A Minibinder for an ABM Domain-Containing Protein

The binder covers a largely helical surface of an ABM domain-containing protein from Mesorhizobium. The patch includes a tryptophan, many polar and charged side chains, an acidic loop and a little of the neighboring strand.

Target sequence: MIGVLTFLRSQPDRLAQTIDALQNVIAPSLASPGCLAIQLHADPRDACRLMIYEQWLSKTDFDVNGALPQSQRFWQNRSDYLQEDIDIQFFELVADASREGAADIGPPAGNSQPIPRKQPPGRAEASEL

Starting binder, 63 residues: MTLKEKLMAELRNMQSNLMAVKFGIVAYAAPKGDDELRDEASDTFYAISHAIYKMEKVVKKMP

Folding the sequences together gives this model.
């Protein structure tokens, strides 16, 4: 089981279009095999700074979803929306301390295009971001 | 079509072709359980994608 953190910064005049484009990627991604959750967040100090959290059963499930046409279209055109390139950080589940038995507001996810970047050997460079 | 538009289209074609290569490698590696090959393809995909993004920003500075 993996967690994916994706950081984006929308162009100031493209925030609404960026959120809409991300939601159009997230909806089919949630239906993809192995997707457990996708949540889109905004920085309360800068609405253009966005963060997406995703949970997937496997890295392969995540990679297969990334090949879907809607995901590829966003990725291909991301410079029209973003003022900075996407920063993706990839994590494995070590411990799960979520609330069990509180099934009333288990959020299935917000929306995002998840394109993780796995750290190469010498991953200290990726952890700086 | 302006020169700026032609160059941007070329960069977006490069991104599309890179995606096809990544997916081809992942499709080969997944049934074999070759996680190392999959991860190398993924890491290289992001590195090249970032270089393409940077060149798109250069082209966008053109008139």
């Amino acid at each position: 089981m993996i967690g994916v953190l994706t950081f984006l910064r929308s162009q100031p005049d493209r925030l609404a279009q960026t959120i809409d484009a991300l939601q159009n990627v997230i909806a089919p991604s949630l239906a993809s095999p192995g997707c457990l959750a996708i949540q889109l967040h905004a920085d309360p100090r800068d609405a253009c700074r966005l963060m997406i959290y995703e949970q997937w059963l496997s890295k392969t499930d995540f990679d297969v979803n990334g090949a879907l046409p809607q995901s590829q279209r966003f990725w291909q055109n991301r410079s029209d929306y973003l003022q900075e390139d996407i920063d993706i950080q990839f994590f494995e589940l070590v411990a799960d301390a979520s609330r069990e038995g509180a099934a009333d507001i288990g959020p299935p996810a917000g929306n995002s295009q998840p394109i993780p970047r796995k750290q190469p050997p010498g991953r200290a460079e990726a952890s700086e971001l | 079509m302006t020169l700026k538009e032609k160059l941007m289209a070329e960069l977006r074609n490069m991104q599309s072709n890179l995606m096809a290569v990544k997916f081809g490698i992942v499709a080969y590696a997944a049934p074999k359980g070759d996680d190392e090959l999959r991860d190398e393809a993924s890491d290289t995909f992001y590195a090249i994608s970032h270089a393409i993004y940077k060149m798109e920003k250069v082209v966008k500075k053109m008139p």

All structures and binding effects here are predicted by computation, not measured. Each round mutates the working design, meaning the best binder so far, and mutated positions always belong to the binder.

Round 1. Problem: In helix 2, A47 has no lasting contact with the target, while E56 lies against target S79 and hydrogen-bonds to it. Does A47->V/E56->K help or harm binding? Solution: It harms predicted binding greatly and is dropped. The binder docks differently, with K56 forming a salt bridge to target D87 and V47 still making no lasting contact. Reversing the charge beside S79 is the likelier cause, although the two mutations are not separated here.

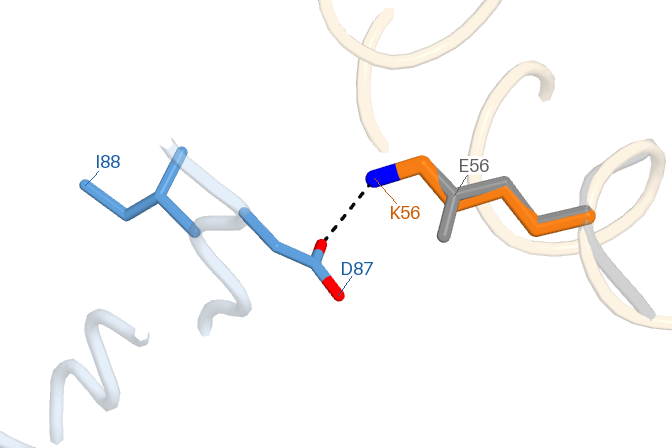
E56->K near target D87 and I88, with the old binder laid onto the new pose, the old side chain gray, the new one orange and target residues blue. Throughout, dashed lines are the polar contacts of just the one model drawn; a bond that most other predictions lack is treated as absent in the text.

Round 2. Problem: R12 in helix 1 hydrogen-bonds to target Q76, N77 and S79 and pairs with target D80. What is the impact of R12->K? Solution: Predicted binding strength is essentially unaffected, so R12 stays. Lysine loses the S79 bond but keeps the rest, suggesting that either long, positive side chain can serve.

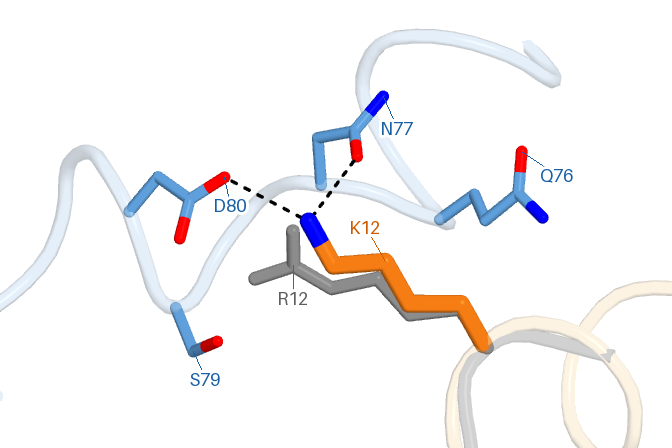
R12->K beside target Q76, N77, S79 and D80.

Round 3. Problem: In helix 2, D43 has no regular target partner, and Y46 rests on target W75, I88 and R117. Should D43->N/Y46->F count as a downgrade? Solution: No, it is predicted to be a lateral move, and is not kept. N43 also lacks a partner, while F46 meets target W75, I88 and F90. Against these hydrophobic residues, the ring probably matters more than its hydroxyl.

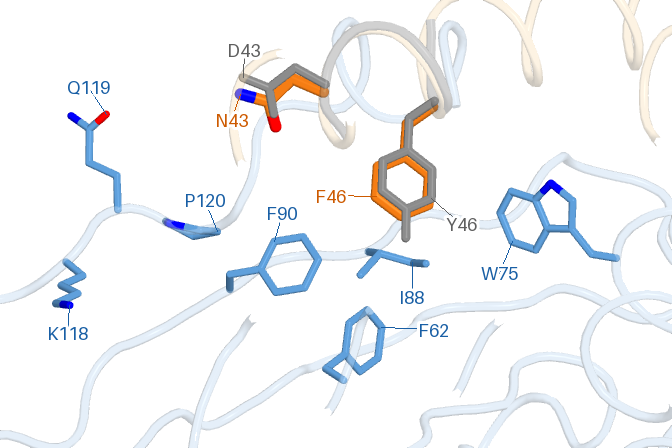
D43->N/Y46->F with target residues including F62, W75, I88 and F90.

Round 4. Problem: E56 in helix 2 hydrogen-bonds to target S79. Does E56->R alone damage the interface? Solution: Yes, predicted binding suffers severely, and E56 stays. No reliable docking emerges, so arginine's contacts are unknown. Together with round 1, this suggests that a positive charge fits badly here, perhaps because it replaces a hydrogen-bond acceptor where binder R12 and K60 already converge on S79.

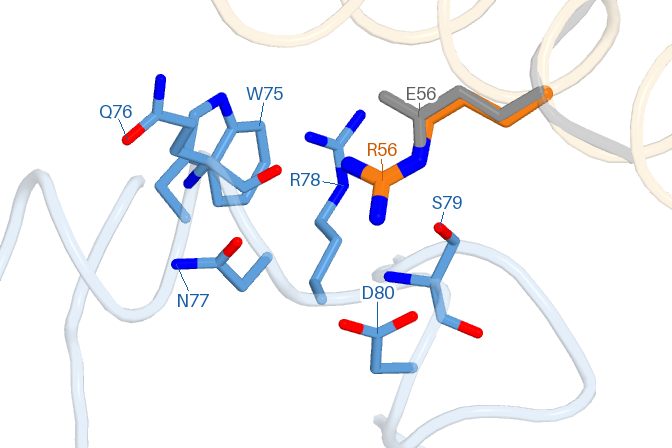
E56->R, with the variant laid onto the earlier design's pose, beside target W75 through D80.

Round 5. Problem: F23 in helix 1 leans on target A67. Y53 in helix 2 lies against target R78, S79, E84 and D85 and hydrogen-bonds to the target backbone at L82 and E84. Does F23->S/Y53->F help or harm? Solution: Neither, really, in the prediction, and the working design stands. S23 only grazes A67, while F53 loses the hydrogen bonds but keeps the packing and extends it to L82. Binder M19 trades target W75 for A67, which may partly compensate for the missing ring at 23.

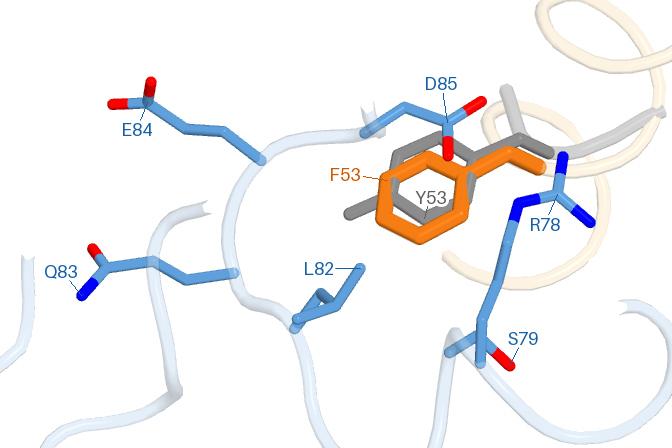
Y53->F among target R78, S79 and L82 through D85.

Round 6. Problem: M19 in helix 1 sits against target Q72 and W75. How does M19->E affect binding strength? Solution: Computed strength is about the same, so M19 remains. Glutamate touches target Q72 and Q76 and hydrogen-bonds to the latter, while binder Q15 loses its bond to target R78. The new polar contact may offset the losses.

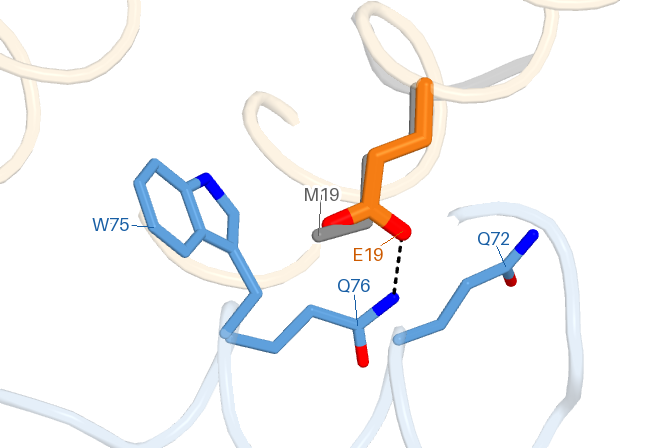
M19->E beside target Q72, W75 and Q76.

Round 7. Problem: In helix 2, D39 just brushes target K59, and H50 rests on target D85 with a hydrogen bond. Is D39->N/H50->N a step down? Solution: No, the prediction is a step sideways, and neither is adopted. N39 stays at the margin, and N50 keeps the D85 bond with less packing. A polar group that reaches D85 may be sufficient.

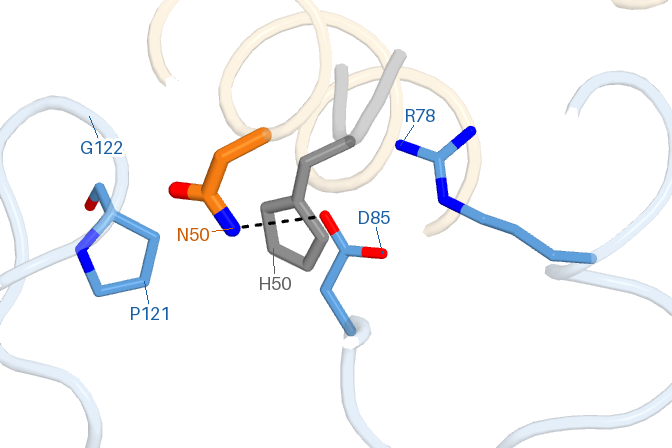
H50->N with target R78, D85, P121 and G122.

Round 8. Problem: A30 in helix 1 scarcely reaches target T60. Does A30->N damage the interface? Solution: No, binding is expected to hold, but without a gain A30 stays. Asparagine hydrogen-bonds to target T60 and D63, yet the binder shifts, breaking the links from its K22 to target D63 and its S42 to target K59. The gains and losses appear to cancel.

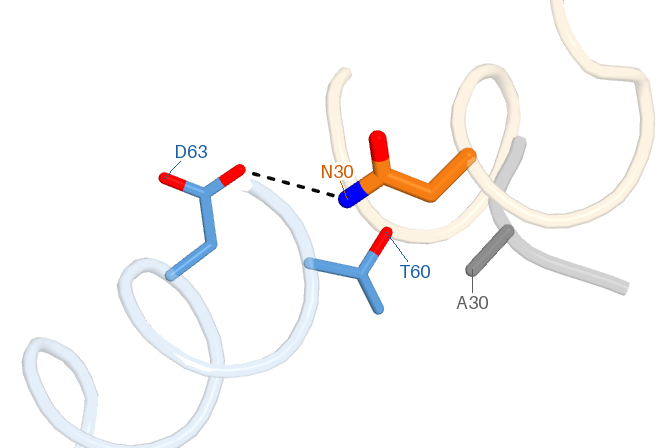
A30->N beside target T60 and D63.

Round 9. Problem: In helix 2, D43 makes no lasting target contact, and K57 skims target L82 and Q83. Does D43->N/K57->N help or harm? Solution: Neither, by the computed result, and the pair is set aside. Neither asparagine engages the target steadily, so these positions probably contribute little.

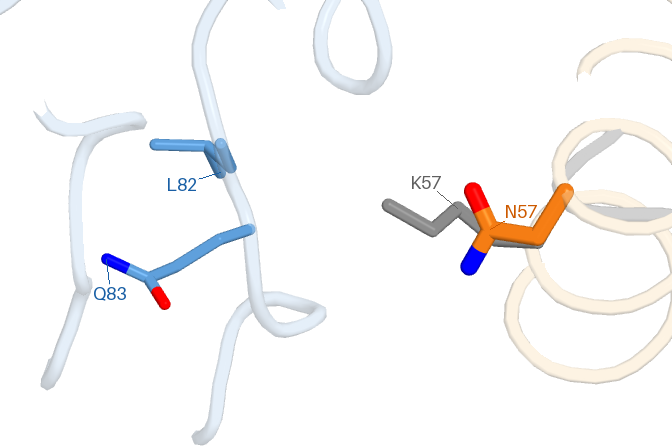
K57->N near target L82 and Q83.

Round 10. Problem: In helix 1, Q15 lies on target W75 and hydrogen-bonds to target R78, while S16 grazes target Q76. What does Q15->E/S16->A do to binding strength? Solution: Predicted strength increases, and both enter the working design. E15 hydrogen-bonds to W75 and rests against it and Q76, A16 still only grazes Q76, and binder S49 gains a bond to R78. A carboxylate plausibly suits the tryptophan's NH and the nearby arginine, while alanine favors a helix, but neither mutation can be credited alone.

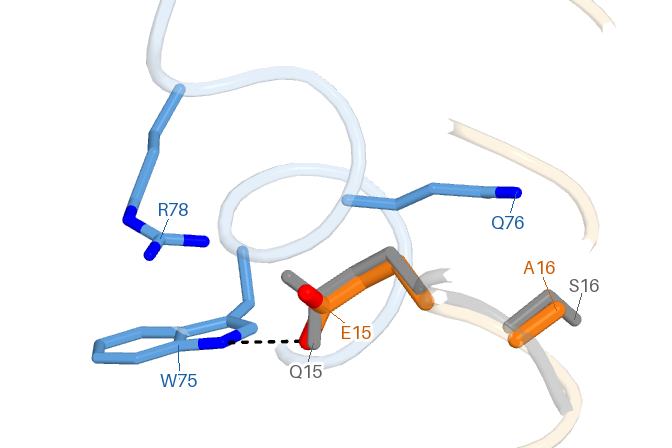
Q15->E/S16->A beside target W75, Q76 and R78.

Round 11. Problem: A16 in helix 1 lightly touches target Q76, and E36 in helix 2 has no regular target partner. Is A16->G/E36->D a downgrade? Solution: No, predicted binding is about level, and the working design is unchanged. G16 and D36 are just as peripheral, which may explain why even residues less favorable to a helix are tolerated.

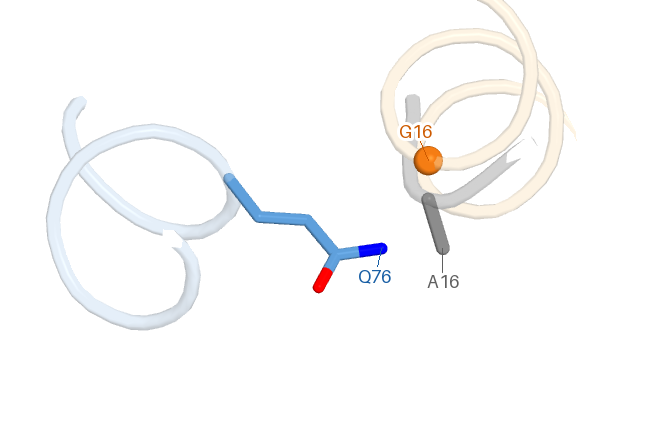
A16->G near target Q76.

Round 12. Problem: In the working design, D39 of helix 2 now forms a salt bridge with target K59. Does D39->Q weaken the interface? Solution: No, modelled binding holds, though the mutation is not kept. Q39 hardly reaches K59. Meanwhile binder R38 replaces K22 as the partner of target D63, and binder V26 meets target V64, adjustments that may make up for the lost bridge.

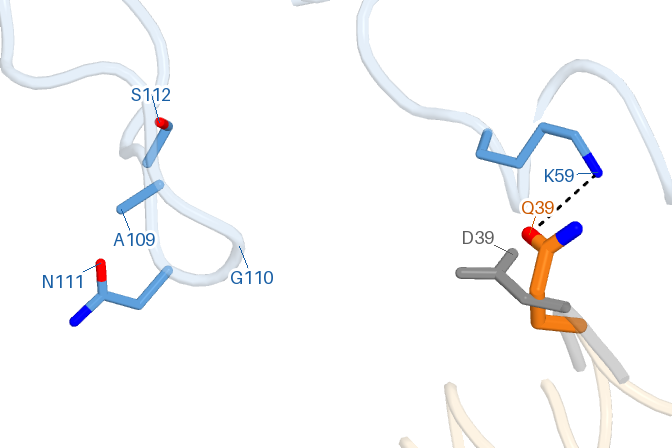
D39->Q with target K59 and A109 through S112.

Round 13. Problem: F23 in helix 1 now covers target G66, A67 and Q72, and H50 in helix 2 hydrogen-bonds to target D85. Does F23->A/H50->S help or harm? Solution: It harms predicted binding and is discarded. The binder shifts, A23 loses steady contact, and S50 only skims target R78 and D85. Both side chains may be too short. Serine at 23 is tolerated in round 5, albeit in another background, so the lost D85 bond or the combination could be responsible.

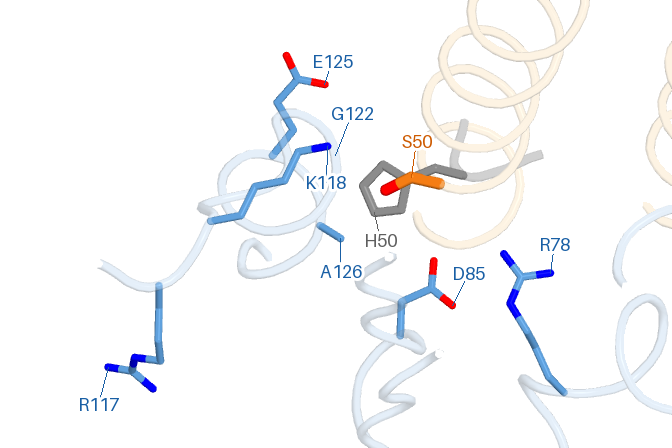
H50->S with target residues including R78 and D85.

Round 14. Problem: In helix 2, R38 hydrogen-bonds to target T60 and lies against target K59 despite their like charges, while E56 bonds to target S79. What is the impact of R38->A/E56->A? Solution: Predicted binding strength decreases, so both originals stay. A38 loses contact, A56 scarcely meets S79, and binder R12 and K60 each lose a hydrogen bond to that serine. These losses seem to outweigh any relief from repulsion, though each mutation's share is unknown.

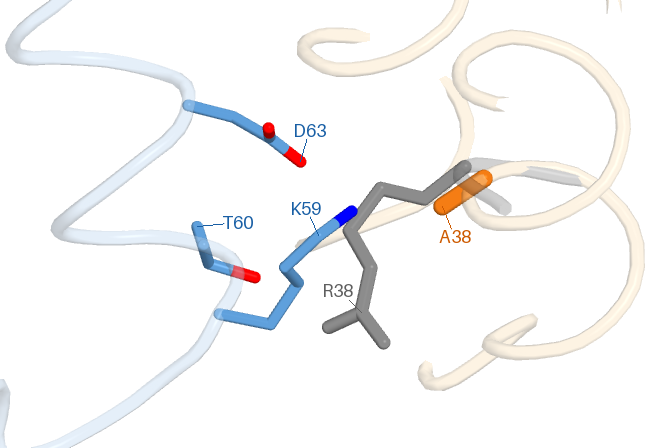
R38->A beside target K59, T60 and D63.

Round 15. Problem: K22 in helix 1 forms a salt bridge with target D63. Should K22->F count as a downgrade? Solution: No, it is a predicted upgrade and joins the working design. F22 only brushes D63, which now pairs with binder R38, while R38 loses its packing against target T60. The change of partner may help, but a similar exchange brings no gain in round 12, so the contacts do not fully explain the result.

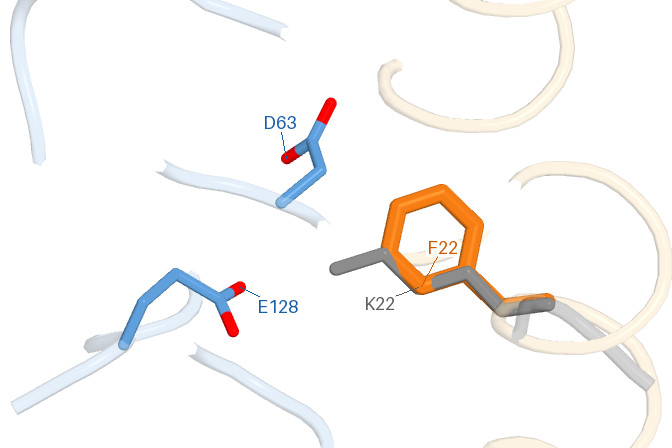
K22->F with target D63 and E128.

Round 16. Problem: F23 in helix 1 rests on target G66, A67 and Q72, and Y46 in helix 2 on target W75, I88 and F90. Does F23->L/Y46->V damage the interface? Solution: Yes, computed binding suffers greatly, and the pair is rejected. L23 retains only A67, and V46 has no lasting contact. Binder M19 also loses target Q72 and Q76, and binder R38 its bridge to target D63. Given rounds 3 and 5, removing the ring at 46 is the stronger suspect, though it is not tested alone.

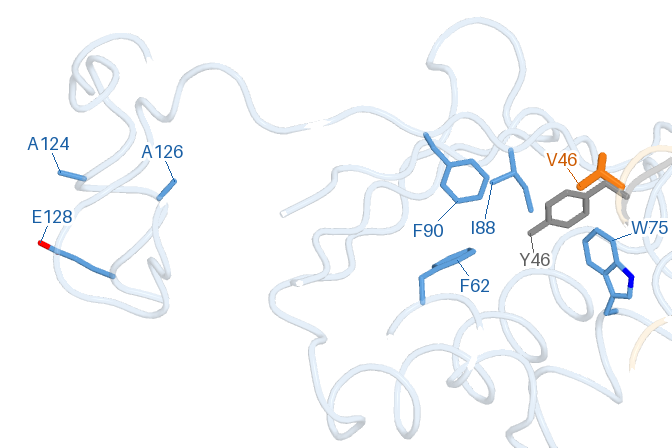
Y46->V with target residues including F62, W75, I88 and F90.

The best design overall carries Q15->E/S16->A/K22->F. It is predicted to bind far better than the start, and its interface is modelled with confidence.

Final sequence: MTLKEKLMAELRNMEANLMAVFFGIVAYAAPKGDDELRDEASDTFYAISHAIYKMEKVVKKMP

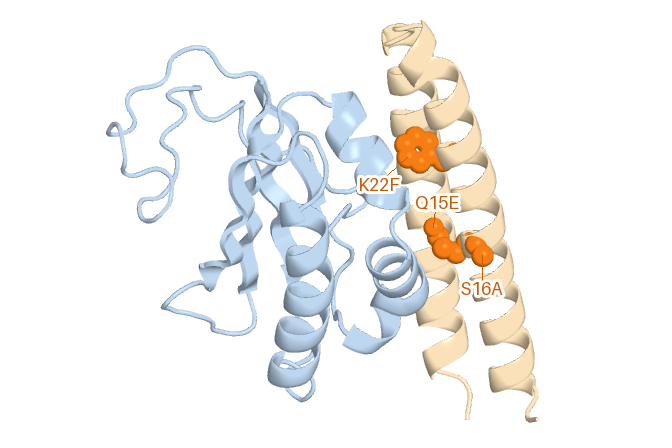
The whole final complex, with the target pale blue, the binder pale orange and the side chains that differ from the start as orange spheres.

What does this target want from a binder? The predictions favor surrounding target W75 with binder E15, M19, F45, Y46 and S49. Position 46 appears to need an aromatic ring that also reaches target I88 and F90, and position 53 accepts either tyrosine or phenylalanine along the target's acidic loop. Glutamate at 15 together with alanine at 16 is favored, as is phenylalanine at 22, while position 19 also tolerates glutamate.

Around that center, the predictions favor a positive residue at 12 facing target D80, glutamate at 56 facing target S79, and a polar side chain at 50 long enough to reach target D85. In the best design, binder K60 also pairs with target D80, and binder R38 holds target T60 and D63. The changes to avoid are a positive charge at 56, trimming 38 and 56 together to alanine, and shrinking F23 along with either Y46 or H50.